The binder covered a largely helical surface near the C-terminus of an SKP1 component POZ domain-containing protein from Steinernema hermaphroditum. On this face of the target, a hydrophobic patch runs alongside basic side chains and a short loop. The structures and binding changes described here were predicted by computation, not measured.

Target sequence: MAFYLLETSDKQILKISPEALKMSAVLKATLNFYEQMGDSNENRTLKLLEVDSRTATKIVEYCEKFHEKKAVQSYHDLPKEELAFFTMDFGDLVQFANAVNYLAIDKAFKHVCKYINYTYVRYKTTEEIRRTFFQ

Starting minibinder, 94 residues: QQISAAPFLLAVLADPDVLKAYNDGGDDDDDDDDDDDVDELFDELMKEVRKAENDPKKLKKLLKKILKARPKVYGEDVSEEEIDEFVDAMMKSA

Backbone model:
């Protein structure tokens, strides 16, 4: 079974399957670039210059769980499994969202945006939202 | 942590009903599938936001437009002062 390695900004190594990796347009492009430059087997490590291991672990977890699932269809009630995945401190959610946007994992980005909207934005006043995001 | 970029904030503010109000200038005879249309509206918003990323005046306009569309959907009575405070907070954090 083939795996790629991700080196995080804090120098930790994570494994990711090829199918999960392909959710990221940025990482796909990086692999294509390595192939053009005469790739070797030891160049199967992709560096995440802006993503630490705490965030990268959640991203890998997302990609391994959701690469075979259809895109999140609705902003309505989210399934309990998906709510459990995104249950984390708000700061961690923001870091997750920024990282998947940076890595161009569009499915994850739309998913976390729907979660944040449903959890912190929908049914809130404009002032409550401002306080949540800007204190 | 603060929101690191305006695109993320705009994306989370624009739920399906707000996106429809943001893009619908009036009567809209939509014959297409609603779920697919929401993803298209989201993608179109994100293209517009990313084009405006280095233009603070356009980003302010986009945020104000979304914030004004939101009360129409939720029935909130929001003042221009509250909208201006939100916009100023976003621009200071960006």
């Amino acid at each position: 079974m083939a795996f790629y390695l991700l080196e995080t900004s804090d120098k930790q190594i994570l494994k990711i399957s090829p199918e999960a990796l392909k959710m990221s347009a940025v990482l796909k492009a990086t692999l294509n670039f390595y192939e053009q430059m005469g790739d070797s087997n030891e160049n199967r490590t992709l560096k995440l210059l802006e993503v630490d291991s705490r965030t990268a672990t959640k991203i890998v977890e997302y990609c391994e769980k959701f690469h075979e699932k259809k895109a999140v269809q609705s902003y309505h009630d989210l399934p309990k499994e998906e709510l459990a995945f995104f249950t984390m401190d708000f700061g961690d959610l923001v870091q997750f969202a920024n990282a998947v946007n940076y890595l161009a994992i569009d499915k994850a980005f739309k998913h976390v945006c729907k979660y944040i909207n449903y959890t912190y934005v929908r049914y809130k006043t404009t002032e409550e939202i401002r306080r949540t995001f800007f204190q | 942590q603060q929101i690191s970029a305006a695109p993320f904030l705009l994306a989370v503010l624009a739920d399906p009903d707000v996106l429809k109000a943001y893009n619908d200038g009036g009567d809209d005879d939509d014959d297409d599938d609603d779920d697919d249309d929401v993803d298209e509206l989201f993608d179109e918003l994100m293209k517009e936001v990313r084009k405006a990323e280095n233009d603070p005046k356009k980003l302010k306009k986009l945020l104000k437009k979304i914030l004004k569309a939101r009360p129409k959907v939720y029935g909130e009575d929001v003042s221009e002062e509250e909208i201006d405070e939100f916009v100023d907070a976003m621009m200071k954090s960006a």

At the start, the binder's first helix lay against target F109, C113, I116 and F133. Its third helix faced target K110 and K114, its R70 and E76 met the target's K124–T126 loop, and its last helix covered target F134. All substitutions were in the binder, and each trial was built on and compared with the reference, the best design up to that point.

## Trial 1: positions 7 and 39

P7N/D39E: predicted to be a better binder, and adopted as the reference. In the first helix, P7 had made no lasting contact, whereas N7 hydrogen-bonded to target N98 and touched F109. In the third helix, the longer E39 kept the salt bridge to target K114, added one to K110 and hydrogen-bonded to Y75. The binder also shifted, so neither substitution could take sole credit.

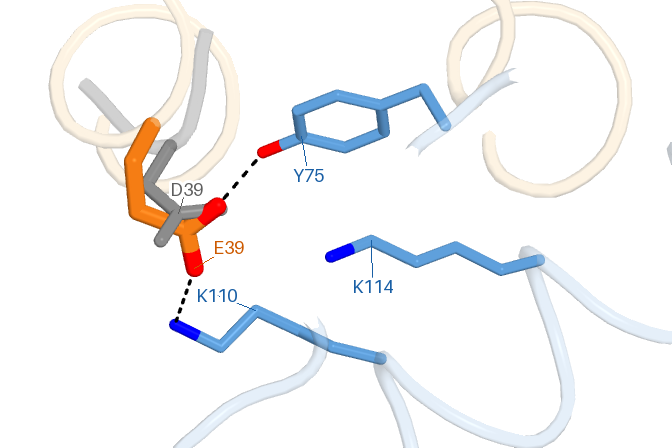
D39E near target Y75, K110 and K114, with the old side chain gray, the new one orange and target residues blue. Here and below, any dashes link polar atoms that lie close in one sampled model; the text follows the consensus of the predictions, so the two can differ.

## Trial 2: positions 1, 2, 12 and 70

Scoring placed Q1R/Q2G/V12T/R70F far below the reference in predicted binding. R70 had hydrogen-bonded to the backbone of target V121 and K124; phenylalanine, with no side-chain donor, kept only the packing against I129. That loss seemed the likeliest cause, since T12 preserved the backbone bond to target N117, and R1 and G2 gained backbone bonds to target Q95 and N98.

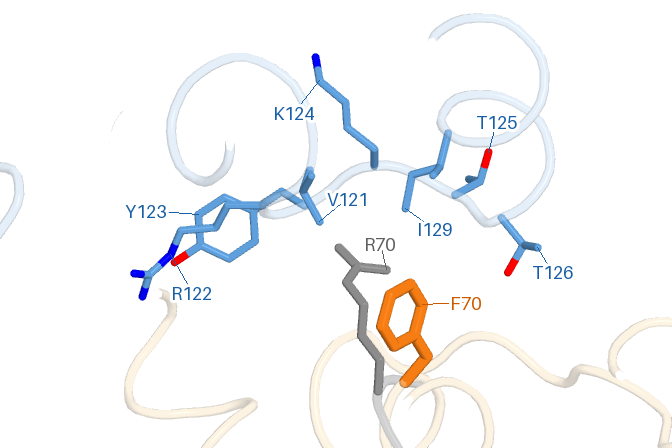
R70F beside target V121–T126 and I129.

## Trial 3: positions 53 and 93

Predicted binding after E53M/S93A was about the same, and the reference stayed. Both sites were peripheral: residue 53 only grazed target N101 as either side chain, and alanine gave up the faint contact of S93 with target F134.

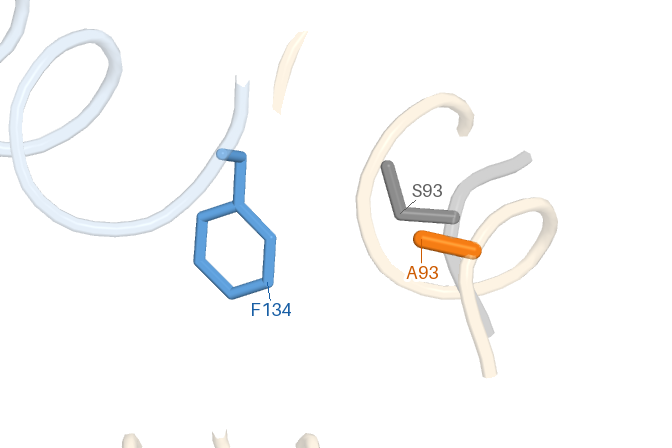
S93A and target F134.

## Trial 4: positions 7 and 70

N7Q/R70N: predicted to be a much worse binder. Q7 reproduced the contacts of N7 with target N98 and F109, which pointed to position 70. Asparagine can donate hydrogen bonds but was presumably too short to reach the target backbone, and it made no persistent contact. Binder V12 and E76 also lost backbone bonds, to target N117 and T126 respectively.

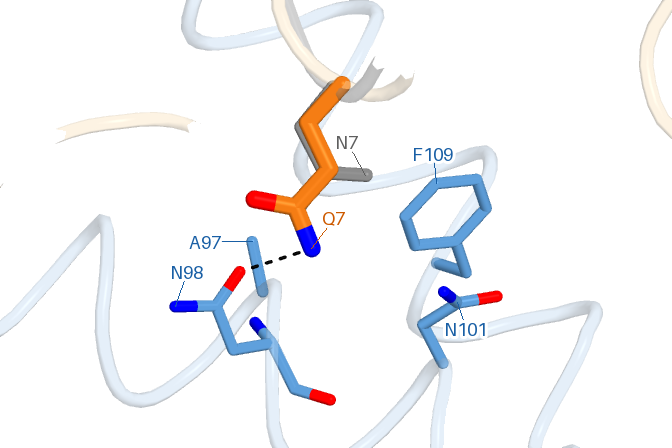
N7Q among target A97, N98, N101 and F109.

## Trial 5: positions 14 and 74

A14L/Y74F scored below the reference in predicted binding. Just past the first helix, A14 had fitted against target C113, K114 and N117; leucine merely brushed N117, while F74 settled against target R122. The binder moved, and N7 lost its bond to target N98. Leucine may have been too bulky for the alanine's niche.

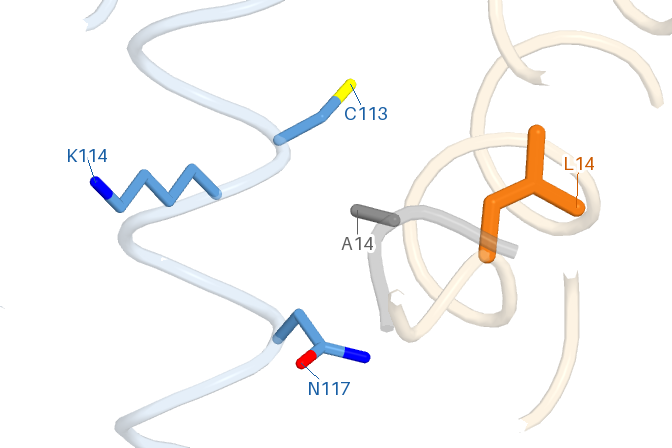
A14L beside target C113, K114 and N117.

## Trial 6: positions 16 and 70

Binding after P16E/R70G was predicted to be far weaker. E16 gave up the proline's packing on target Y75, and glycine removed every contact of R70. Binder E76 also let go of target T126, suggesting that the arginine helped hold the neighbouring binder loop in place.

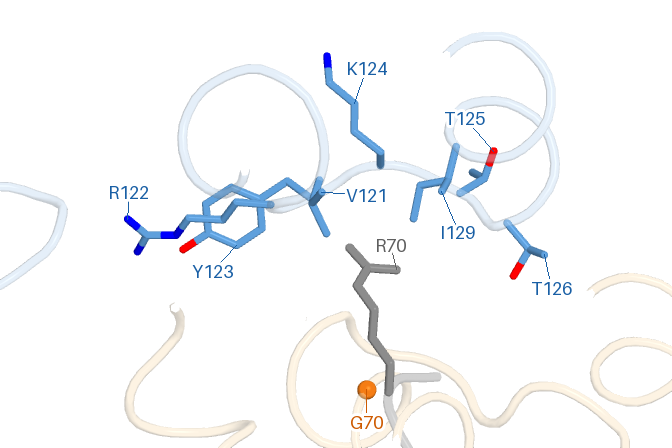
R70G opposite target V121–T126 and I129.

## Trial 7: positions 1 and 11

Q1S/A11V: a predicted improvement, carried forward as the reference. A11 had packed on target I116 and made a backbone hydrogen bond to N117. Valine kept both and added packing against C113 and N117, plausibly filling spare room under the first helix. S1 traded contact with target G91 for glancing ones with V94 and Q95, making valine the likelier contributor.

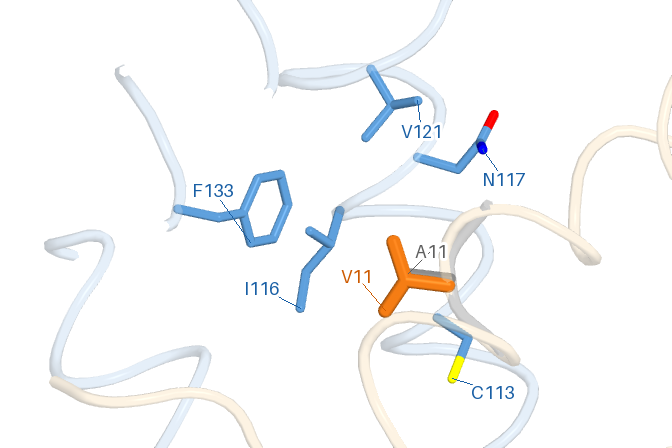
A11V against target C113, I116, N117, V121 and F133.

## Trial 8: positions 11 and 70

Scoring put V11A/R70L below the reference in predicted binding. The return to alanine gave back the packing on target C113 and N117. L70 could not hydrogen-bond to target V121 and K124, and hardly reached I129. Either loss could have accounted for the decline.

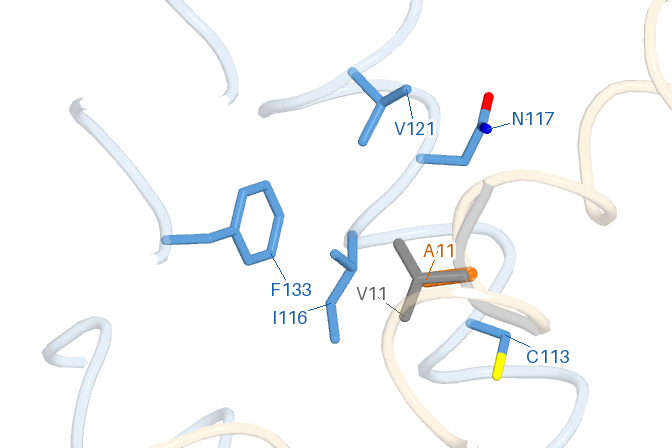
V11A against target C113, I116, N117, V121 and F133.

## Trial 9: positions 14 and 71

Predicted binding after A14D/P71Y was weaker. Yet D14 gained a salt bridge to target K114 and a hydrogen bond to Y75, and Y71 hydrogen-bonded to target T126, which proline had only skimmed. Binder R70 and V78 lost some packing, but the contacts did not readily explain the result. Confining a carboxylate in the alanine's niche may have cost more than it returned.

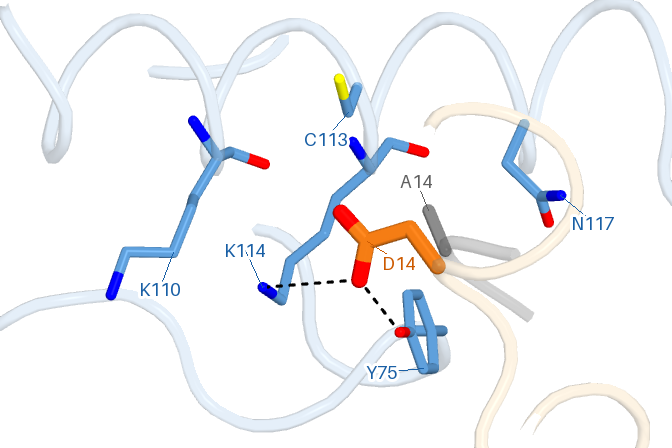
A14D among target Y75, K110, C113, K114 and N117.

## Trial 10: positions 15 and 76

D15Y/E76L: predicted to be a worse binder. D15 had been loosely associated with target Y75, N117 and R122; tyrosine lay instead on K110, C113 and K114, and binder E39 lost its bridge to K114. L76 exchanged the glutamate's hydrogen bonds to target T126 for packing on Y123. The new packing apparently did not repay the polar losses.

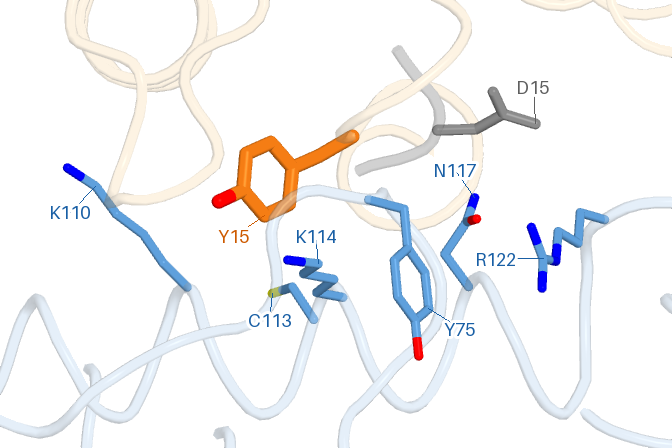
D15Y with target Y75, K110, C113, K114, N117 and R122.

## Trial 11: positions 2, 8, 15 and 39

Q2K/F8M/D15P/E39Q ranked far below the reference in predicted binding. K2 gained a backbone bond to target N98, but M8 kept target F133 while trading I129 for F134, and neutral Q39 lost both lysine salt bridges. P15 packed on target N117, while binder V11 lost its packing there and A14 came away from target C113 and K114. The first helix and the loop after it seemed less well seated, though no single cause stood out.

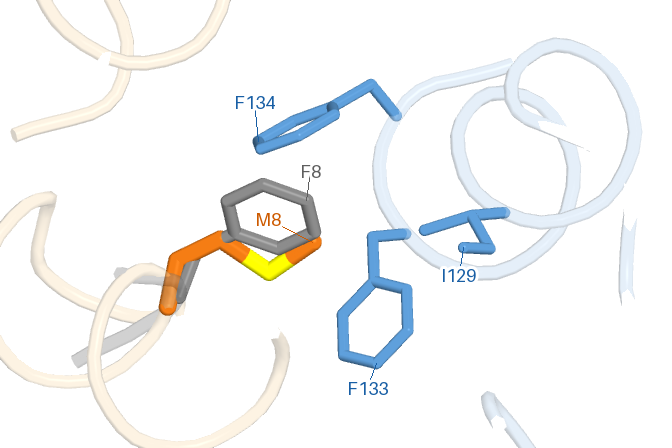
F8M near target I129, F133 and F134.

## Trial 12: positions 1, 8, 10 and 70

Binding after S1N/F8K/L10V/R70E was predicted to be far weaker. The complex could not be modelled reliably, so the new contacts were unknown. Chemically, lysine put a charge where F8 had packed on target I129 and F133, and glutamate could not replace R70 as a donor to the target backbone. Valine also shortened the side chain that had touched target F109.

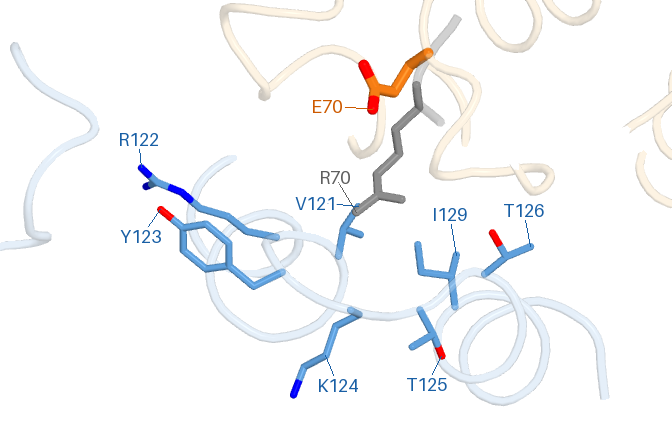
R70E with target V121–T126 and I129.

## Trial 13: positions 11, 36, 43 and 82

V11T/D36Q/D43G/E82D: predicted to bind less well. Threonine, valine-shaped but polar, kept target C113 and touched F109, but lost I116 and N117. G43 removed a salt bridge to target K110 and may have loosened the third helix. Residue 36 stayed clear of the target, and D82 relieved a close approach to the like-charged target E127. The binder shifted too, blurring the individual effects.

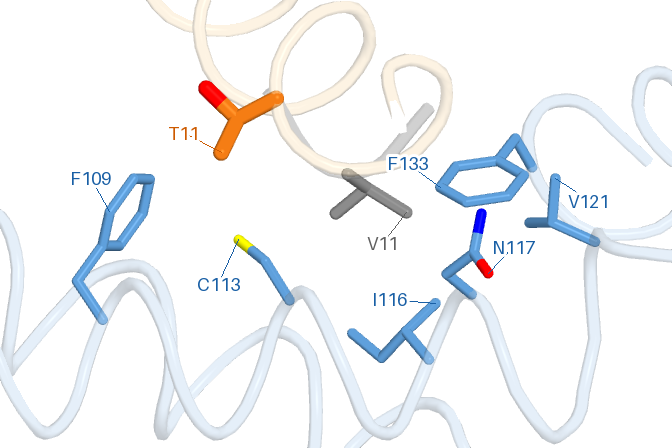
V11T among target F109, C113, I116, N117, V121 and F133.

## Trial 14: positions 39 and 86

Scoring left E39S/F86I about level with the reference in predicted binding, and it was not adopted. Serine lost the bridges to target K110 and K114. In the last helix, I86 kept target R130 but lost T126 and I129. Either these contacts were dispensable, or new packing of binder I3 and F8 on target F134 compensated.

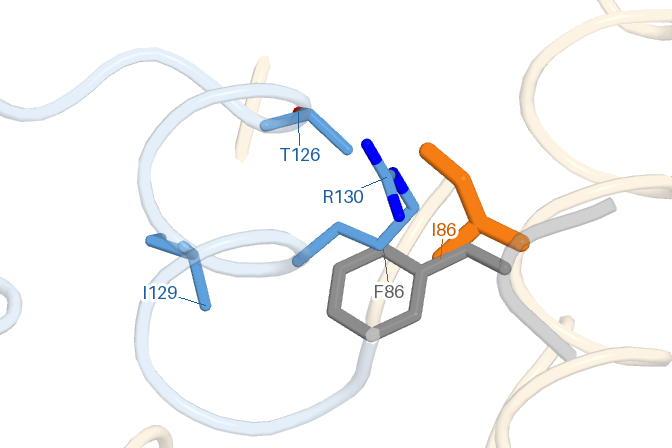
F86I beside target T126, I129 and R130.

## Trial 15: positions 76 and 86

Predicted binding after E76I/F86L was essentially unchanged, so the reference stood. I76 lost the hydrogen bonds to target T126 and packed on Y123. L86 retained the phenylalanine's contacts with target T126, I129 and R130 and added F134. That packing, or relief of the repulsion between binder E82 and target E127, may have offset the loss.

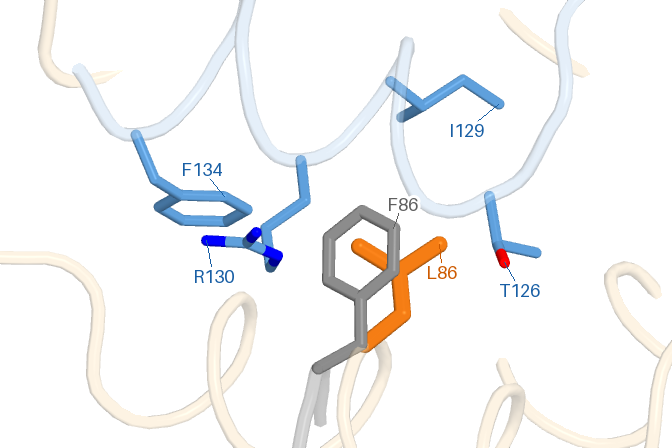
F86L against target T126, I129, R130 and F134.

## Trial 16: positions 16, 31, 36 and 74

P16K/D31G/D36L/Y74E: predicted to be a better binder, and taken as the new reference. The substituted sites offered little explanation. K16 held target Y75 more loosely than proline had, E74 lost the tyrosine's packing on target Y123, and residues 31 and 36 had no lasting contact before or after. The gain may have been indirect, as binder V73 now packed on target Y123, and binder I3 and F8 on target F134.

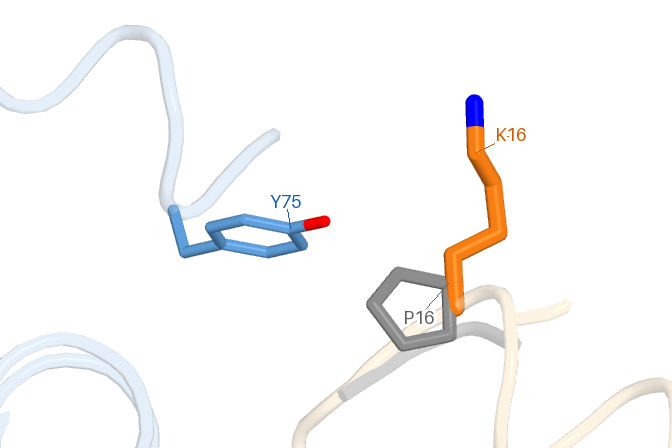
P16K near target Y75.

## Trial 17: positions 76 and 86

E76L/F86L fell below the reference in predicted binding. L86 kept target T126, R130 and F134 and added I129, but L76 lost the glutamate's hold on target T125 and T126 and found nothing in return. Binder V73 also left target Y123. With F86L apparently tolerated in trial 15, weakened contact along the target loop seemed the likelier cause.

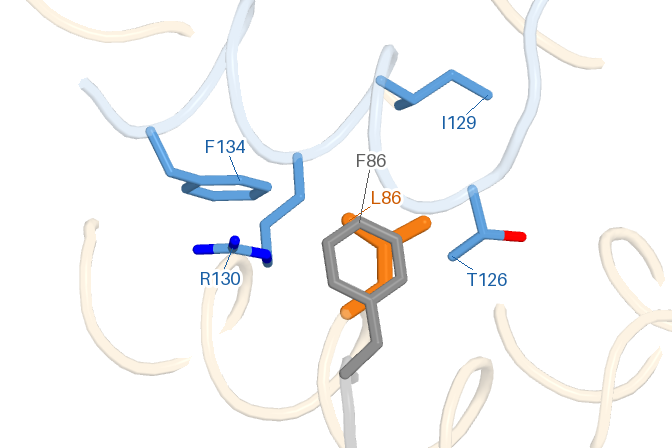
F86L with target T126, I129, R130 and F134.

## Trial 18: positions 2 and 42

Binding after Q2K/F42Y was predicted to be about the same, and the reference was kept. K2, like glutamine, only grazed target V94 and N98. In the third helix, Y42 packed on target K110 as phenylalanine had, and its hydroxyl found no target partner.

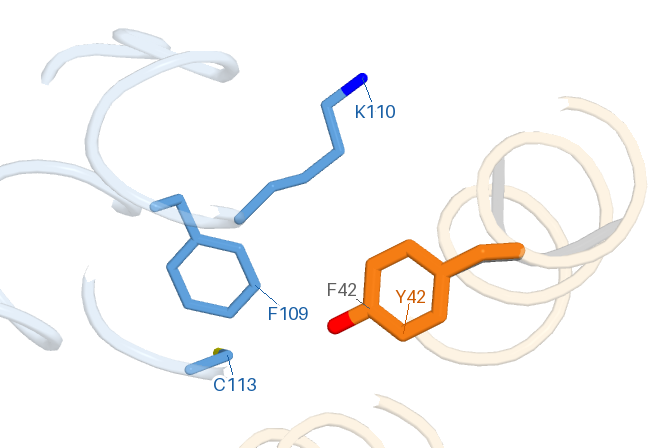
F42Y near target F109, K110 and C113.

## The best design and the target's preferences

The best design came from trial 16 and carried Q1S/P7N/A11V/P16K/D31G/D36L/D39E/Y74E. Its interface was modelled with confidence, and it was predicted to bind far better than the start.

Final sequence: SQISAANFLLVVLADKDVLKAYNDGGDDDDGDDDDLDVEELFDELMKEVRKAENDPKKLKKLLKKILKARPKVEGEDVSEEEIDEFVDAMMKSA

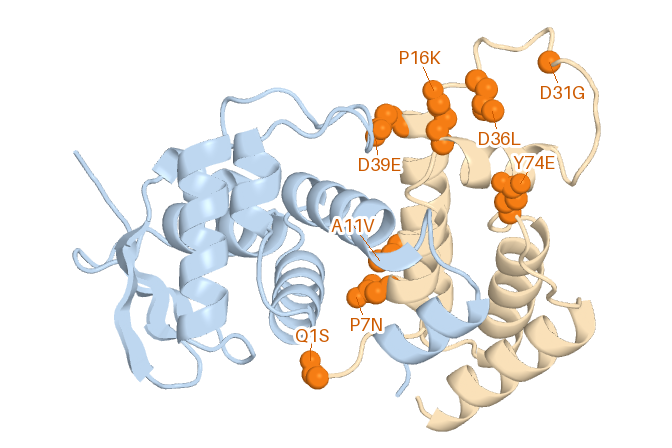
The final complex, with the target pale blue, the binder pale orange and side chains that differ from the start as orange spheres.

Because substitutions always came in groups, these preferences remain inferences. The predictions most consistently favored arginine at binder position 70, donating hydrogen bonds to the backbone of target V121 and K124; every design lacking it fared worse. Along the first helix, they favored an amide at 7 for target N98, phenylalanine at 8 for target I129, F133 and F134, and valine at 11 for target C113 and I116, followed by a small alanine at 14.

Around that core, the favored design paired binder D15 and D17 with target R122, E39 with target K114, D43 with target K110 and R50 with target D106, although E39 could be lost without a net predicted penalty. Glutamate was the safer choice at 76, bonding to target T126, while 86 appeared to accept phenylalanine, leucine or isoleucine. The predictions argued against replacing R70, putting charge at 8, making 11 smaller or polar, and crowding 14 or 15.